Client: The target is the outer membrane lipoprotein BamD-like domain-containing protein from Vulcanimicrobiota bacterium, possibly one domain of it. The binder is a 64-residue minibinder.
Target sequence: MRSLIALGLTLAQAAVTSAPGDRYFGKLKMSALRVRYETMQLKKRYENHQLLPDQTMHLVLLTDDAFRQWAQRYPKDAWLPSTGYALAQLYEELPGTEARDRAVALLRYVTSHFPETPYAARSRDQLHRGVAVKPIPAWARSTPQPSPSPPASPAPAAPSPTPYWVSTASSDGGSLRNADVGYFA
Starting design: MERRADDDFFWDATDEDVEAYLQRYIDALKSSDGELGDEDLEGLREELRKDLEDYREWRAARRR

Computed backbone of the complex, before any changes:
């Protein structure tokens, strides 16, 4: 009896640092673990040529929307740096400048917000070497598809609001002005 | 006293603590997102376990 009450109390009240499993983010209402799962599945399906680049980009943008809201609500969640890094790795496989820019944004986010993690170390190394823009792969060109770079994501939430989280102190005056402030809301 | 805060969990937890933590987190997801099957949850569990291994290896390397 007591342990059930303590467990229920812990689940109901203690989710300040890590997102609980029943909290949902983004337009598709994904839990934090669902964001990680979708990232894994999209990467697997893309690498197996089961999704075209535009299809994958569309779905990863929706997953990224959920990641951003998760990061805003639970900015110290210990699962953020590994998940953000995994999402960046998926963007690095996709063609086009939007995918590259989003990969860079995630790598910078991990480096600045979680500096004492292996994912920050890997992210900084990749940023130092540079993240290349990939062309449309040959296997995707044998299938008719529209523009390789969709002019807009499913929403006008293009990479303009780039940072997923902001450092405090100098955010208003010294760094990414509008995007930084927007994420504190 | 040494605190066992959640932010230190990835560095100091035993394998048993890690598996218990992952089980609780995945159980909460399973109860709130019933569309995930057992194969999907096992794949996810392996991904998260690898993350915790990466944290531990990185910490061990930095102690040098």
């Amino acid at each position: 009896m007591r342990s059930l009450i303590a467990l229920g109390l812990t689940l109901a009240q203690a989710a300040v640092t890590s997102a609980p499993g029943d909290r949902y983010f983004g337009k598709l209402k994904m839990s934090a673990l669902r964001v990680r799962y979708e990232t894994m599945q999209l990467k697997k399906r893309y690498e197996n040529h089961q999704l075209l680049p535009d299809q994958t980009m569309h779905l990863v943008l929706l997953t990224d929307d959920a990641f951003r809201q998760w990061a805003q609500r639970y900015p110290k969640d210990a699962w953020l740096p590994s998940t953000g890094y995994a999402l960046a790795q998926l963007y690095e496989e996709l063609p086009g400048t939007e995918a590259r820019d989003r990969a860079v944004a995630l790598l910078r986010y991990v480096t600045s917000h979680f500096p004492e993690t292996p994912y920050a170390a890997r992210s900084r190394d990749q940023l130092h070497r540079g993240v290349a823009v990939k062309p449309i792969p040959a296997w995707a060109r044998s299938t008719p598809q529209p523009s390789p770079s969709p002019p807009a994501s499913p929403a006008p939430a293009a990479p303009s609001p780039t940072p997923y989280w902001v450092s405090t102190a100098s955010s208003d005056g010294g760094s990414l002005r509008n995007a930084d402030v927007g994420y504190f809301a | 006293m040494e605190r066992r805060a959640d932010d230190d969990f990835f560095w100091d937890a035993t394998d048993e603590d890690v598996e218990a933590y992952l089980q609780r987190y995945i159980d909460a997801l399973k109860s709130s997102d019933g569309e995930l099957g057992d194969e999907d949850l096992e794949g996810l569990r392996e991904e998260l376990r690898k993350d915790l291994e990466d944290y531990r290896e990185w910490r061990a390397a930095r102690r040098r």
How does the starting design sit?

Consultant: Both the structures and the effects here are computational predictions, judged at the binding interface; nothing is measured. In the model, three binder helices gather around the target's Trp79, which meets binder Phe10, Tyr21, Leu22, Tyr25, Leu48 and Leu52. Nearby, Leu29, Leu36 and Leu44 cover target Leu33 and Tyr37. Charge pairs frame this patch: binder Asp33 with target Arg34, Glu47 and Asp51 with Arg36, and Asp54 with Arg122. Binder Tyr55 and Trp58 lie along target Thr117 and Pro118. This design is the first template.

Client: Leu48, on helix 3, touches target Leu33 and Trp79. What does L48I do?

Consultant: It is predicted to be tolerated, with no real change, so the template stays. Ile48 keeps Trp79 but loses Leu33, and binder Tyr25 and Leu52 lose Trp79 as the pose shifts. Ile is just as greasy as Leu, which probably helps offset the losses.

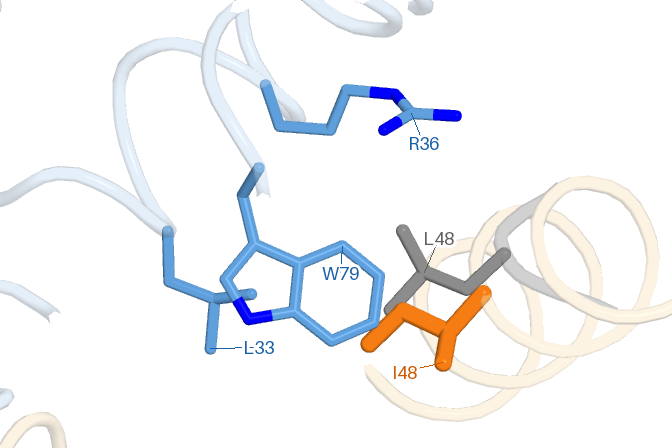
L48I, with the old side chain in gray, the new one in orange and target Leu33, Arg36 and Trp79 in blue. These views use one predicted model apiece and draw its polar contacts as dashes; the description keeps to bonds found in a majority of the models.

Client: And F10Y, on helix 1, where Phe10 lies against target Ala78 and Trp79?

Consultant: This mutant ranks level with the template, which is kept. Tyr10 still reaches Ala78 but not Trp79, and binder Tyr55 loses its hydrogen bond to the backbone of Ala78. The ring itself survives the swap, which may be why the cost is so small.

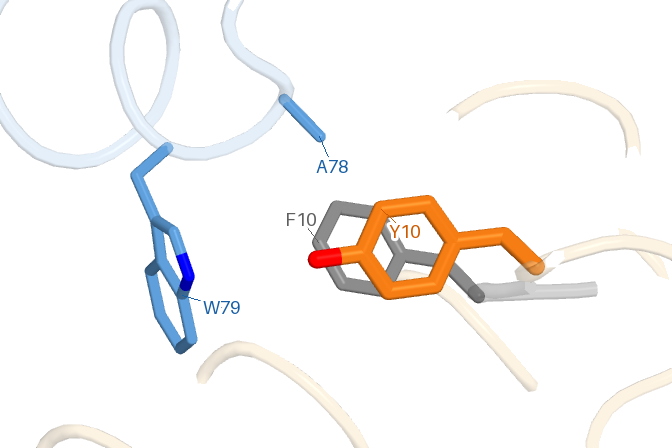
F10Y beside target Ala78 and Trp79.

Client: Back at position 48, what about L48F?

Consultant: Binding is predicted to be essentially unchanged, and the template stands. Phe48 keeps Leu33 and Trp79 and adds target Arg36, while binder Leu22 loses Trp79. The larger side chain seems to gain in one place what the shifted pose gives up in another.

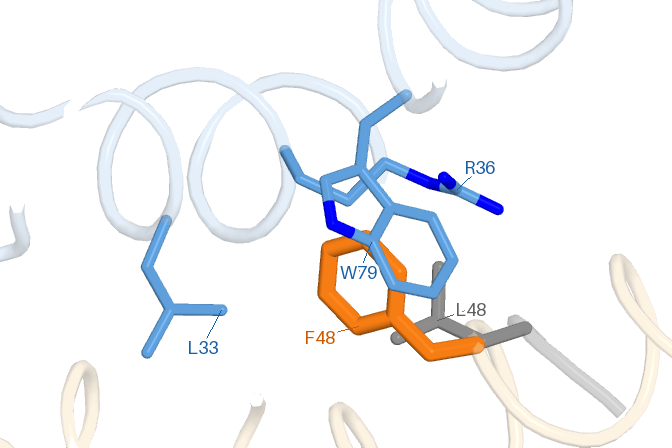
L48F beside target Leu33, Arg36 and Trp79.

Client: At the same position, L48P?

Consultant: That swap is predicted to be severely damaging, and it is dropped. The model no longer settles on a reliable placement for the binder, so there are no contacts to compare. Proline disrupts helices, and position 48 lies within one, so the likely fault is in the binder's own fold.

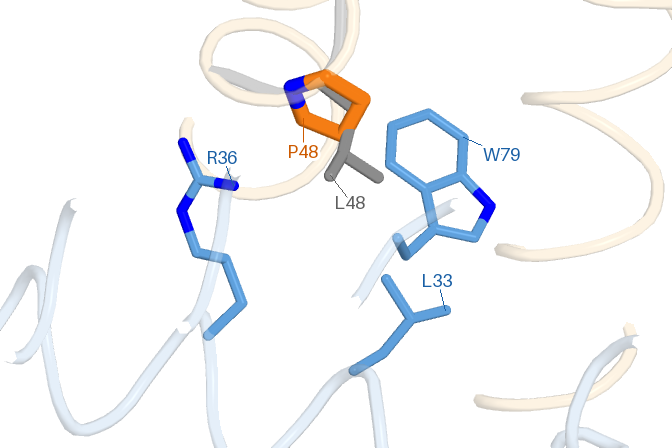
L48P laid onto the earlier design's pose, with target Leu33, Arg36 and Trp79.

Client: Now two swaps together: L22Y on helix 2, where Leu22 touches target Trp79, and L44V on helix 3, where Leu44 touches Leu33, Arg36 and Tyr37.

Consultant: The pair is tolerated, by the model, with no advantage, so the template remains. Tyr22 still meets Trp79, and Val44 keeps Leu33 and Tyr37 but not Arg36, plausibly because it is shorter. Elsewhere, binder Asp51 loses a backbone hydrogen bond to Tyr119, and Leu52 loses Trp79. The two effects cannot be separated.

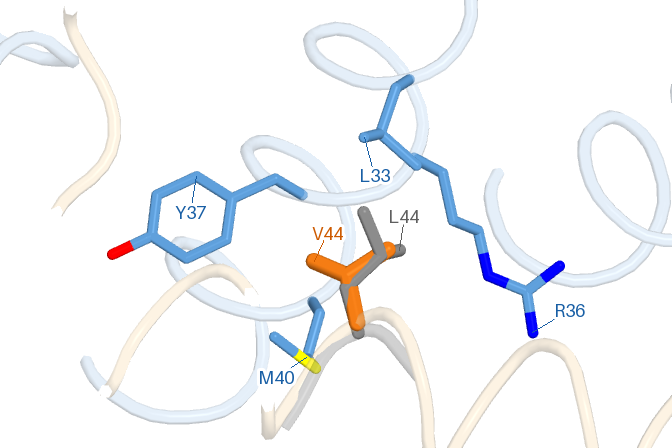
L44V beside target Leu33, Arg36, Tyr37 and Met40.

Client: Another pair: S32H, at the end of helix 2, and L52F, on helix 3 against target Trp79. Ser32 bonds to the backbone of target Gly21, touches Asp22, and uses its own backbone to bond Tyr24.

Consultant: Together they are predicted to boost binding, and both swaps enter the template. His32 gives up the Gly21 bond and instead touches and hydrogen-bonds Tyr24. Phe52 still covers Trp79, now with an aromatic ring. Either change could be responsible, and the gain comes despite losing Leu44's contact with Leu33 and Asp51's backbone bond to Tyr119.

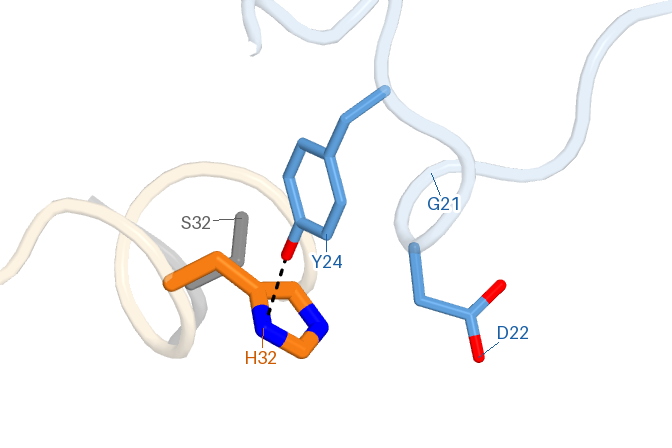
S32H, with the old binder laid onto the new pose, near target Gly21, Asp22 and Tyr24.

Client: Near the end of helix 3, Arg62 forms a salt bridge with target Glu116. What of R62M?

Consultant: The mutant is about as likely to bind as the template, by the model, and is not adopted. Met62 has no charge to pair with Glu116 and makes no lasting contact, though binder Leu44 regains Leu33. The salt bridge apparently contributes little overall.

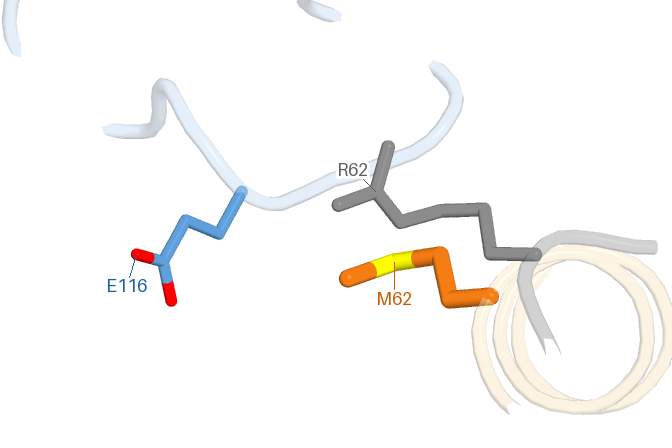
R62M near target Glu116.

Client: Arg3, in the loop before helix 1, has no steady contact with the target. What about R3F?

Consultant: It is predicted to be advantageous, and Phe3 joins the template. The pose shifts, and the backbone of residue 3 now hydrogen-bonds target Ser18. A backbone bond doesn't depend directly on the side chain, so this contact alone does not explain the gain.

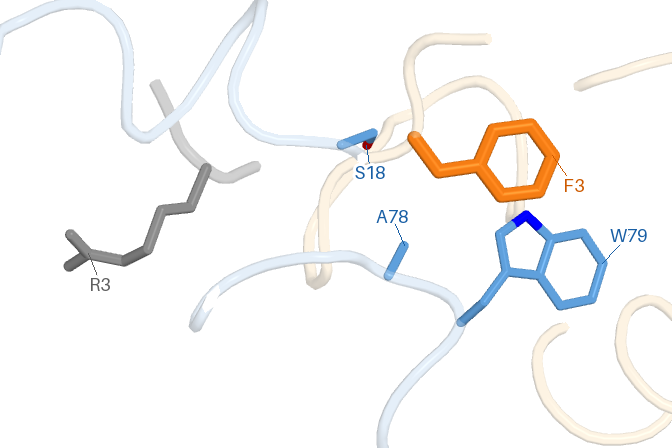
R3F, with the old binder laid onto the new pose, near target Ser18, Ala78 and Trp79.

Client: On helix 2, Tyr25 touches target Leu33 and Trp79. What happens with Y25V?

Consultant: The mutant ranks higher and becomes the template. Val25 keeps Leu33 and gives up Trp79, while Phe3 now reaches target Ala32 and the backbone of binder Ala5 bonds Ser18. A smaller side chain may let the binder settle better at its other end. There are costs: His32 loses Asp22 and its bond to Tyr24, and binder Lys50 comes near the like-charged Arg122.

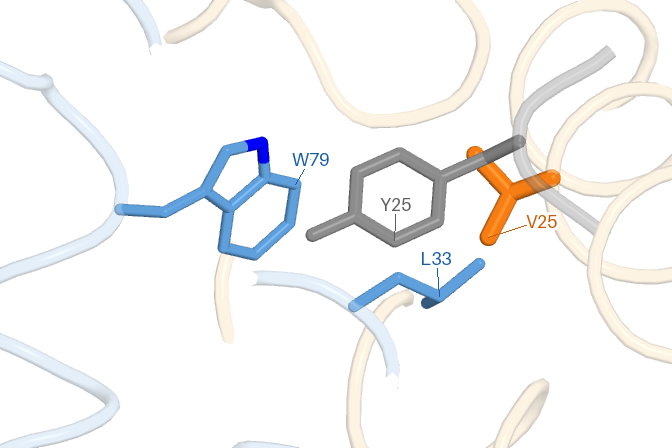
Y25V beside target Leu33 and Trp79.

Client: Asp17, on helix 2, has no steady target contact. And D17A?

Consultant: No meaningful change is predicted, so the template holds. Ala17 makes no contact either, which fits a position away from the interface.

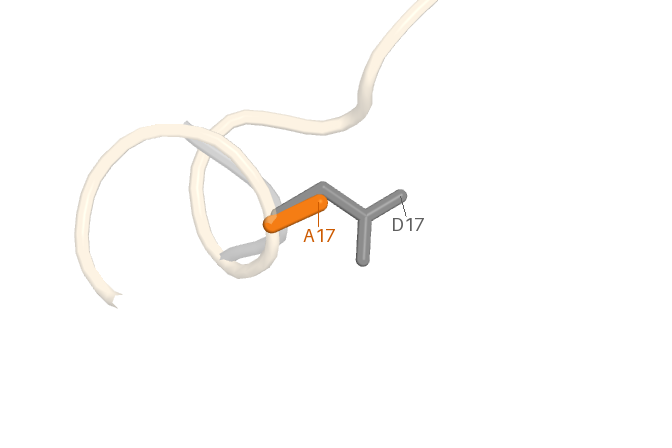
D17A, with no target residue close enough to be drawn.

Client: In the current template, Phe3 touches target Ala32, Leu33, Arg36 and Trp79, and its backbone bonds Trp79. What about F3W?

Consultant: It is predicted to diminish binding, and Phe3 stays. Trp3 still touches Ala32, Leu33 and Trp79 but loses Arg36 and the backbone bond. The larger ring system may be too bulky for this spot.

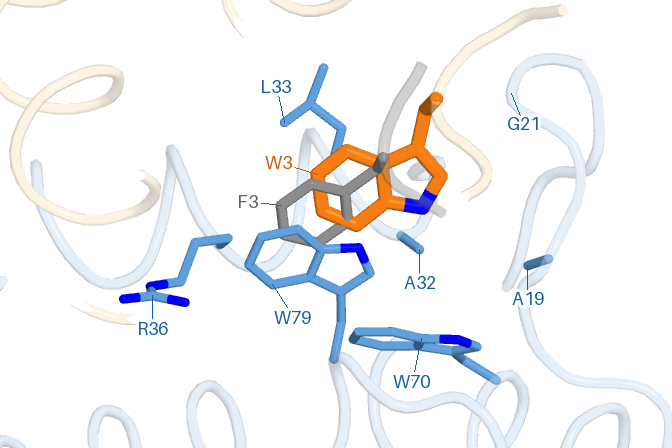
F3W among target residues including Ala32, Leu33, Arg36, Trp70 and Trp79.

Client: F3L together with D51W? Asp51 pairs with target Arg36 and hydrogen-bonds Ser82 and Tyr119.

Consultant: The double mutant ranks far lower, and neither swap is kept. The model cannot place this binder dependably, so the contacts offer no detail. Trp51 cannot form Asp51's salt bridge, and Leu3 has no aromatic ring; either loss, or both, could matter.

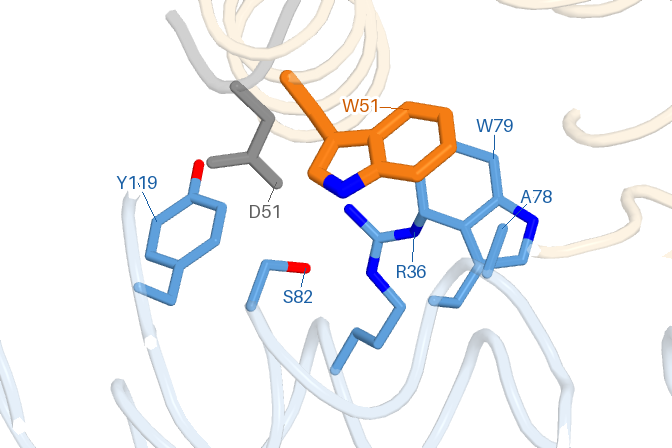
D51W near target Arg36, Ala78, Trp79, Ser82 and Tyr119.

Client: F3Y combined with L44I, where Leu44 now touches target Tyr37 and Met40?

Consultant: This pair is less likely to bind, by the model, and the template is unchanged. Tyr3 keeps its backbone bond to Trp79 but loses Arg36. Ile44 holds both its contacts, while binder Leu29 loses Tyr37 and Asp54 gains contact with Tyr119. The pair alone does not show which swap is to blame.

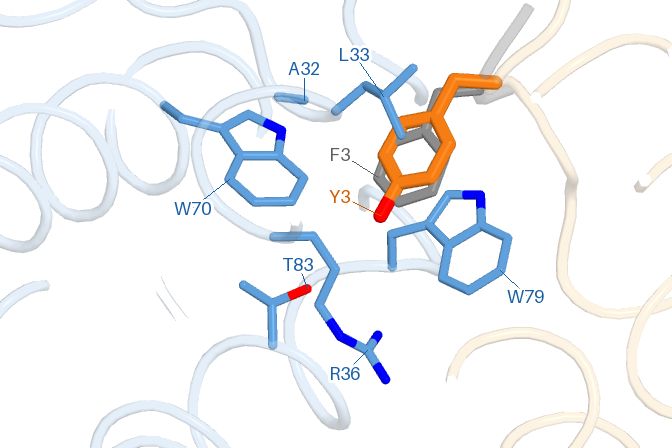
F3Y among target residues including Ala32, Leu33, Arg36, Trp70 and Trp79.

Client: On helix 2, Tyr21 stacks against and hydrogen-bonds target Trp79. What does Y21D do?

Consultant: It is predicted to be badly damaging, so Tyr21 stays. Asp21 makes no steady contact, and binder Asp40 also loses its hydrogen bond to Gln41. A small charged group is probably a poor substitute for an aromatic ring beside Trp79.

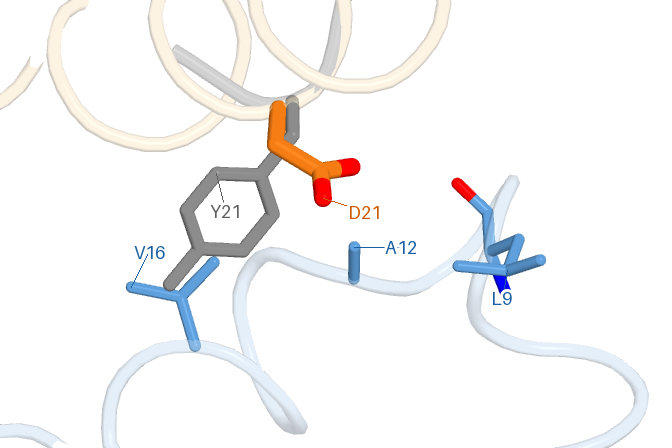
Y21D, with the old binder laid onto the new pose, near target Leu9, Ala12 and Val16.

Client: Glu47, on helix 3, now touches only target Met40. And E47N?

Consultant: Binding is predicted to improve, and Asn47 enters the template. It keeps Met40 and adds hydrogen bonds to Arg36 from both its side chain and its backbone; binder Asp54 also touches Tyr119. Polar bonding to Arg36 seems to serve here without a full charge.

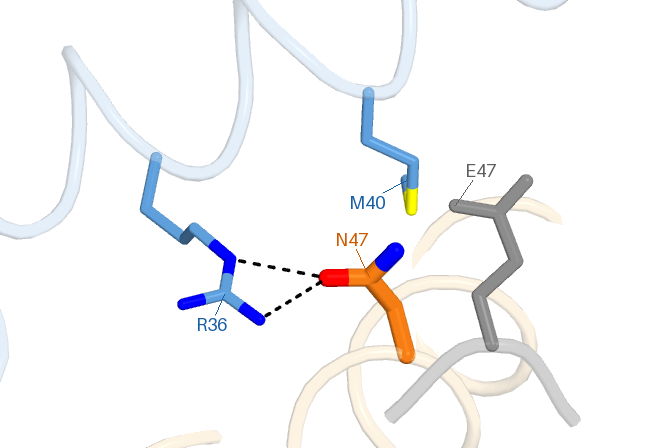
E47N beside target Arg36 and Met40.

Client: With Asn47 in place, what does D17A do?

Consultant: Again it is tolerated without benefit, and the template is kept. Neither residue touches the target. Binder Arg4 loses a hydrogen bond to the backbone of Ala15, but the ranking barely registers it.

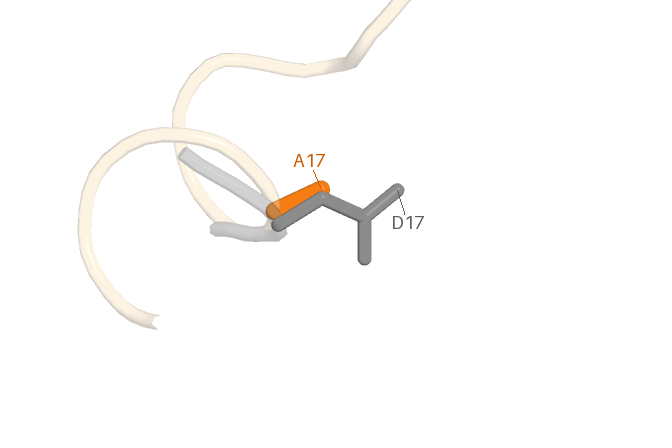
D17A in the Asn47 background, with no target residue close enough to be drawn.

Client: Glu35, in the loop between helices 2 and 3, has no steady target contact. What about E35D?

Consultant: The mutant ranks lower and is set aside. Asp35 makes no contact either, but Arg4 loses its bonds to the backbones of Ala15 and Ser18, and Leu29 loses Tyr37. The effect looks indirect, and the contacts do not show how it arises.

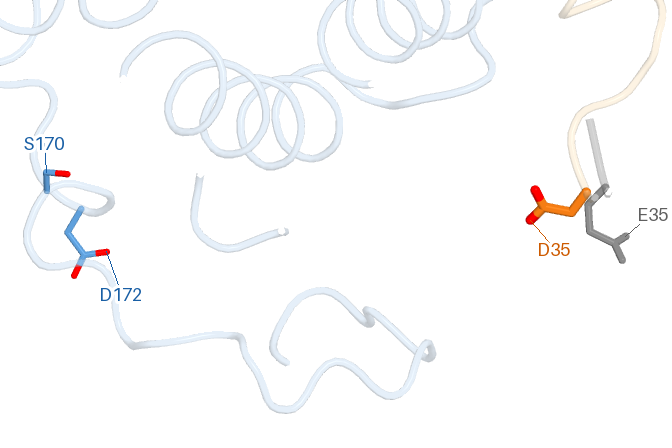
E35D, with target Ser170 and Asp172.

Client: And F3Y by itself, now that Phe3 also touches target Trp70?

Consultant: It is predicted to be damaging, and Phe3 remains. As the pose shifts, Tyr3 loses every steady contact, and Arg4 loses its bonds to Ala15 and Ser18 and its contact with Pro20. The added hydroxyl may suit this greasy site poorly.

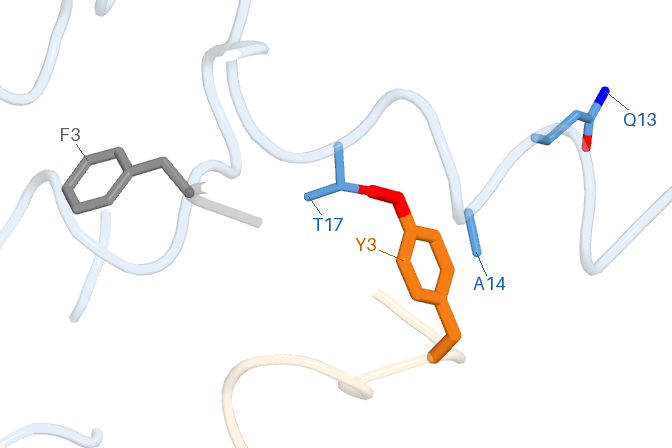
F3Y, with the old binder laid onto the new pose, near target Gln13, Ala14 and Thr17.

Client: Which design is the overall best?

Consultant: The Asn47 template, carrying R3F, Y25V, S32H, E47N and L52F. It is predicted to rank far above the starting design.
Final design: MEFRADDDFFWDATDEDVEAYLQRVIDALKSHDGELGDEDLEGLRENLRKDFEDYREWRAARRR

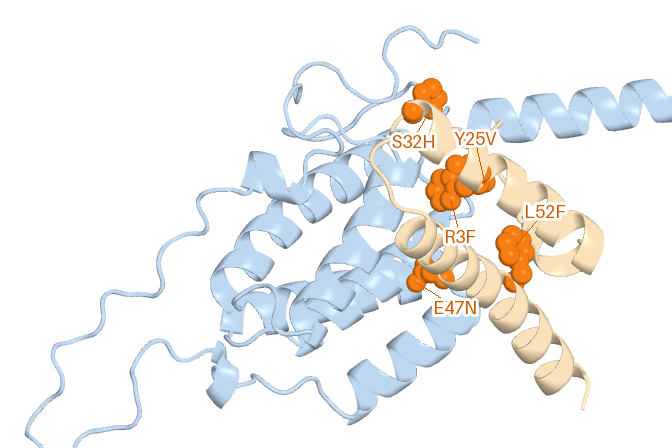
The whole final complex, with the target in pale blue, the binder in pale orange and the changed side chains as orange spheres.

Client: So what does this target want from a binder?

Consultant: The predictions favor an aromatic and greasy surface around target Trp79, Leu33 and Tyr37, edged with polar groups. Position 3 favors Phe: Trp and Tyr each rank lower alone, and Leu fails only in company with D51W. Position 21 needs Tyr rather than Asp. Position 10 accepts Phe or Tyr, and position 48 accepts Leu, Ile or Phe but not Pro. At 25, the smaller Val does better than Tyr.

For target Arg36, Asn47 is favored over Glu, and Asp51 offers a salt bridge worth keeping, though its only replacement is tested alongside F3L. His32 and Phe52 help as a pair, their shares unknown. Positions 17 and 62 matter little, but Glu35 is better left alone even without a contact. Above all, avoid helix breakers within helix 3, a charge in place of the ring at 21, and extra bulk or polarity at 3.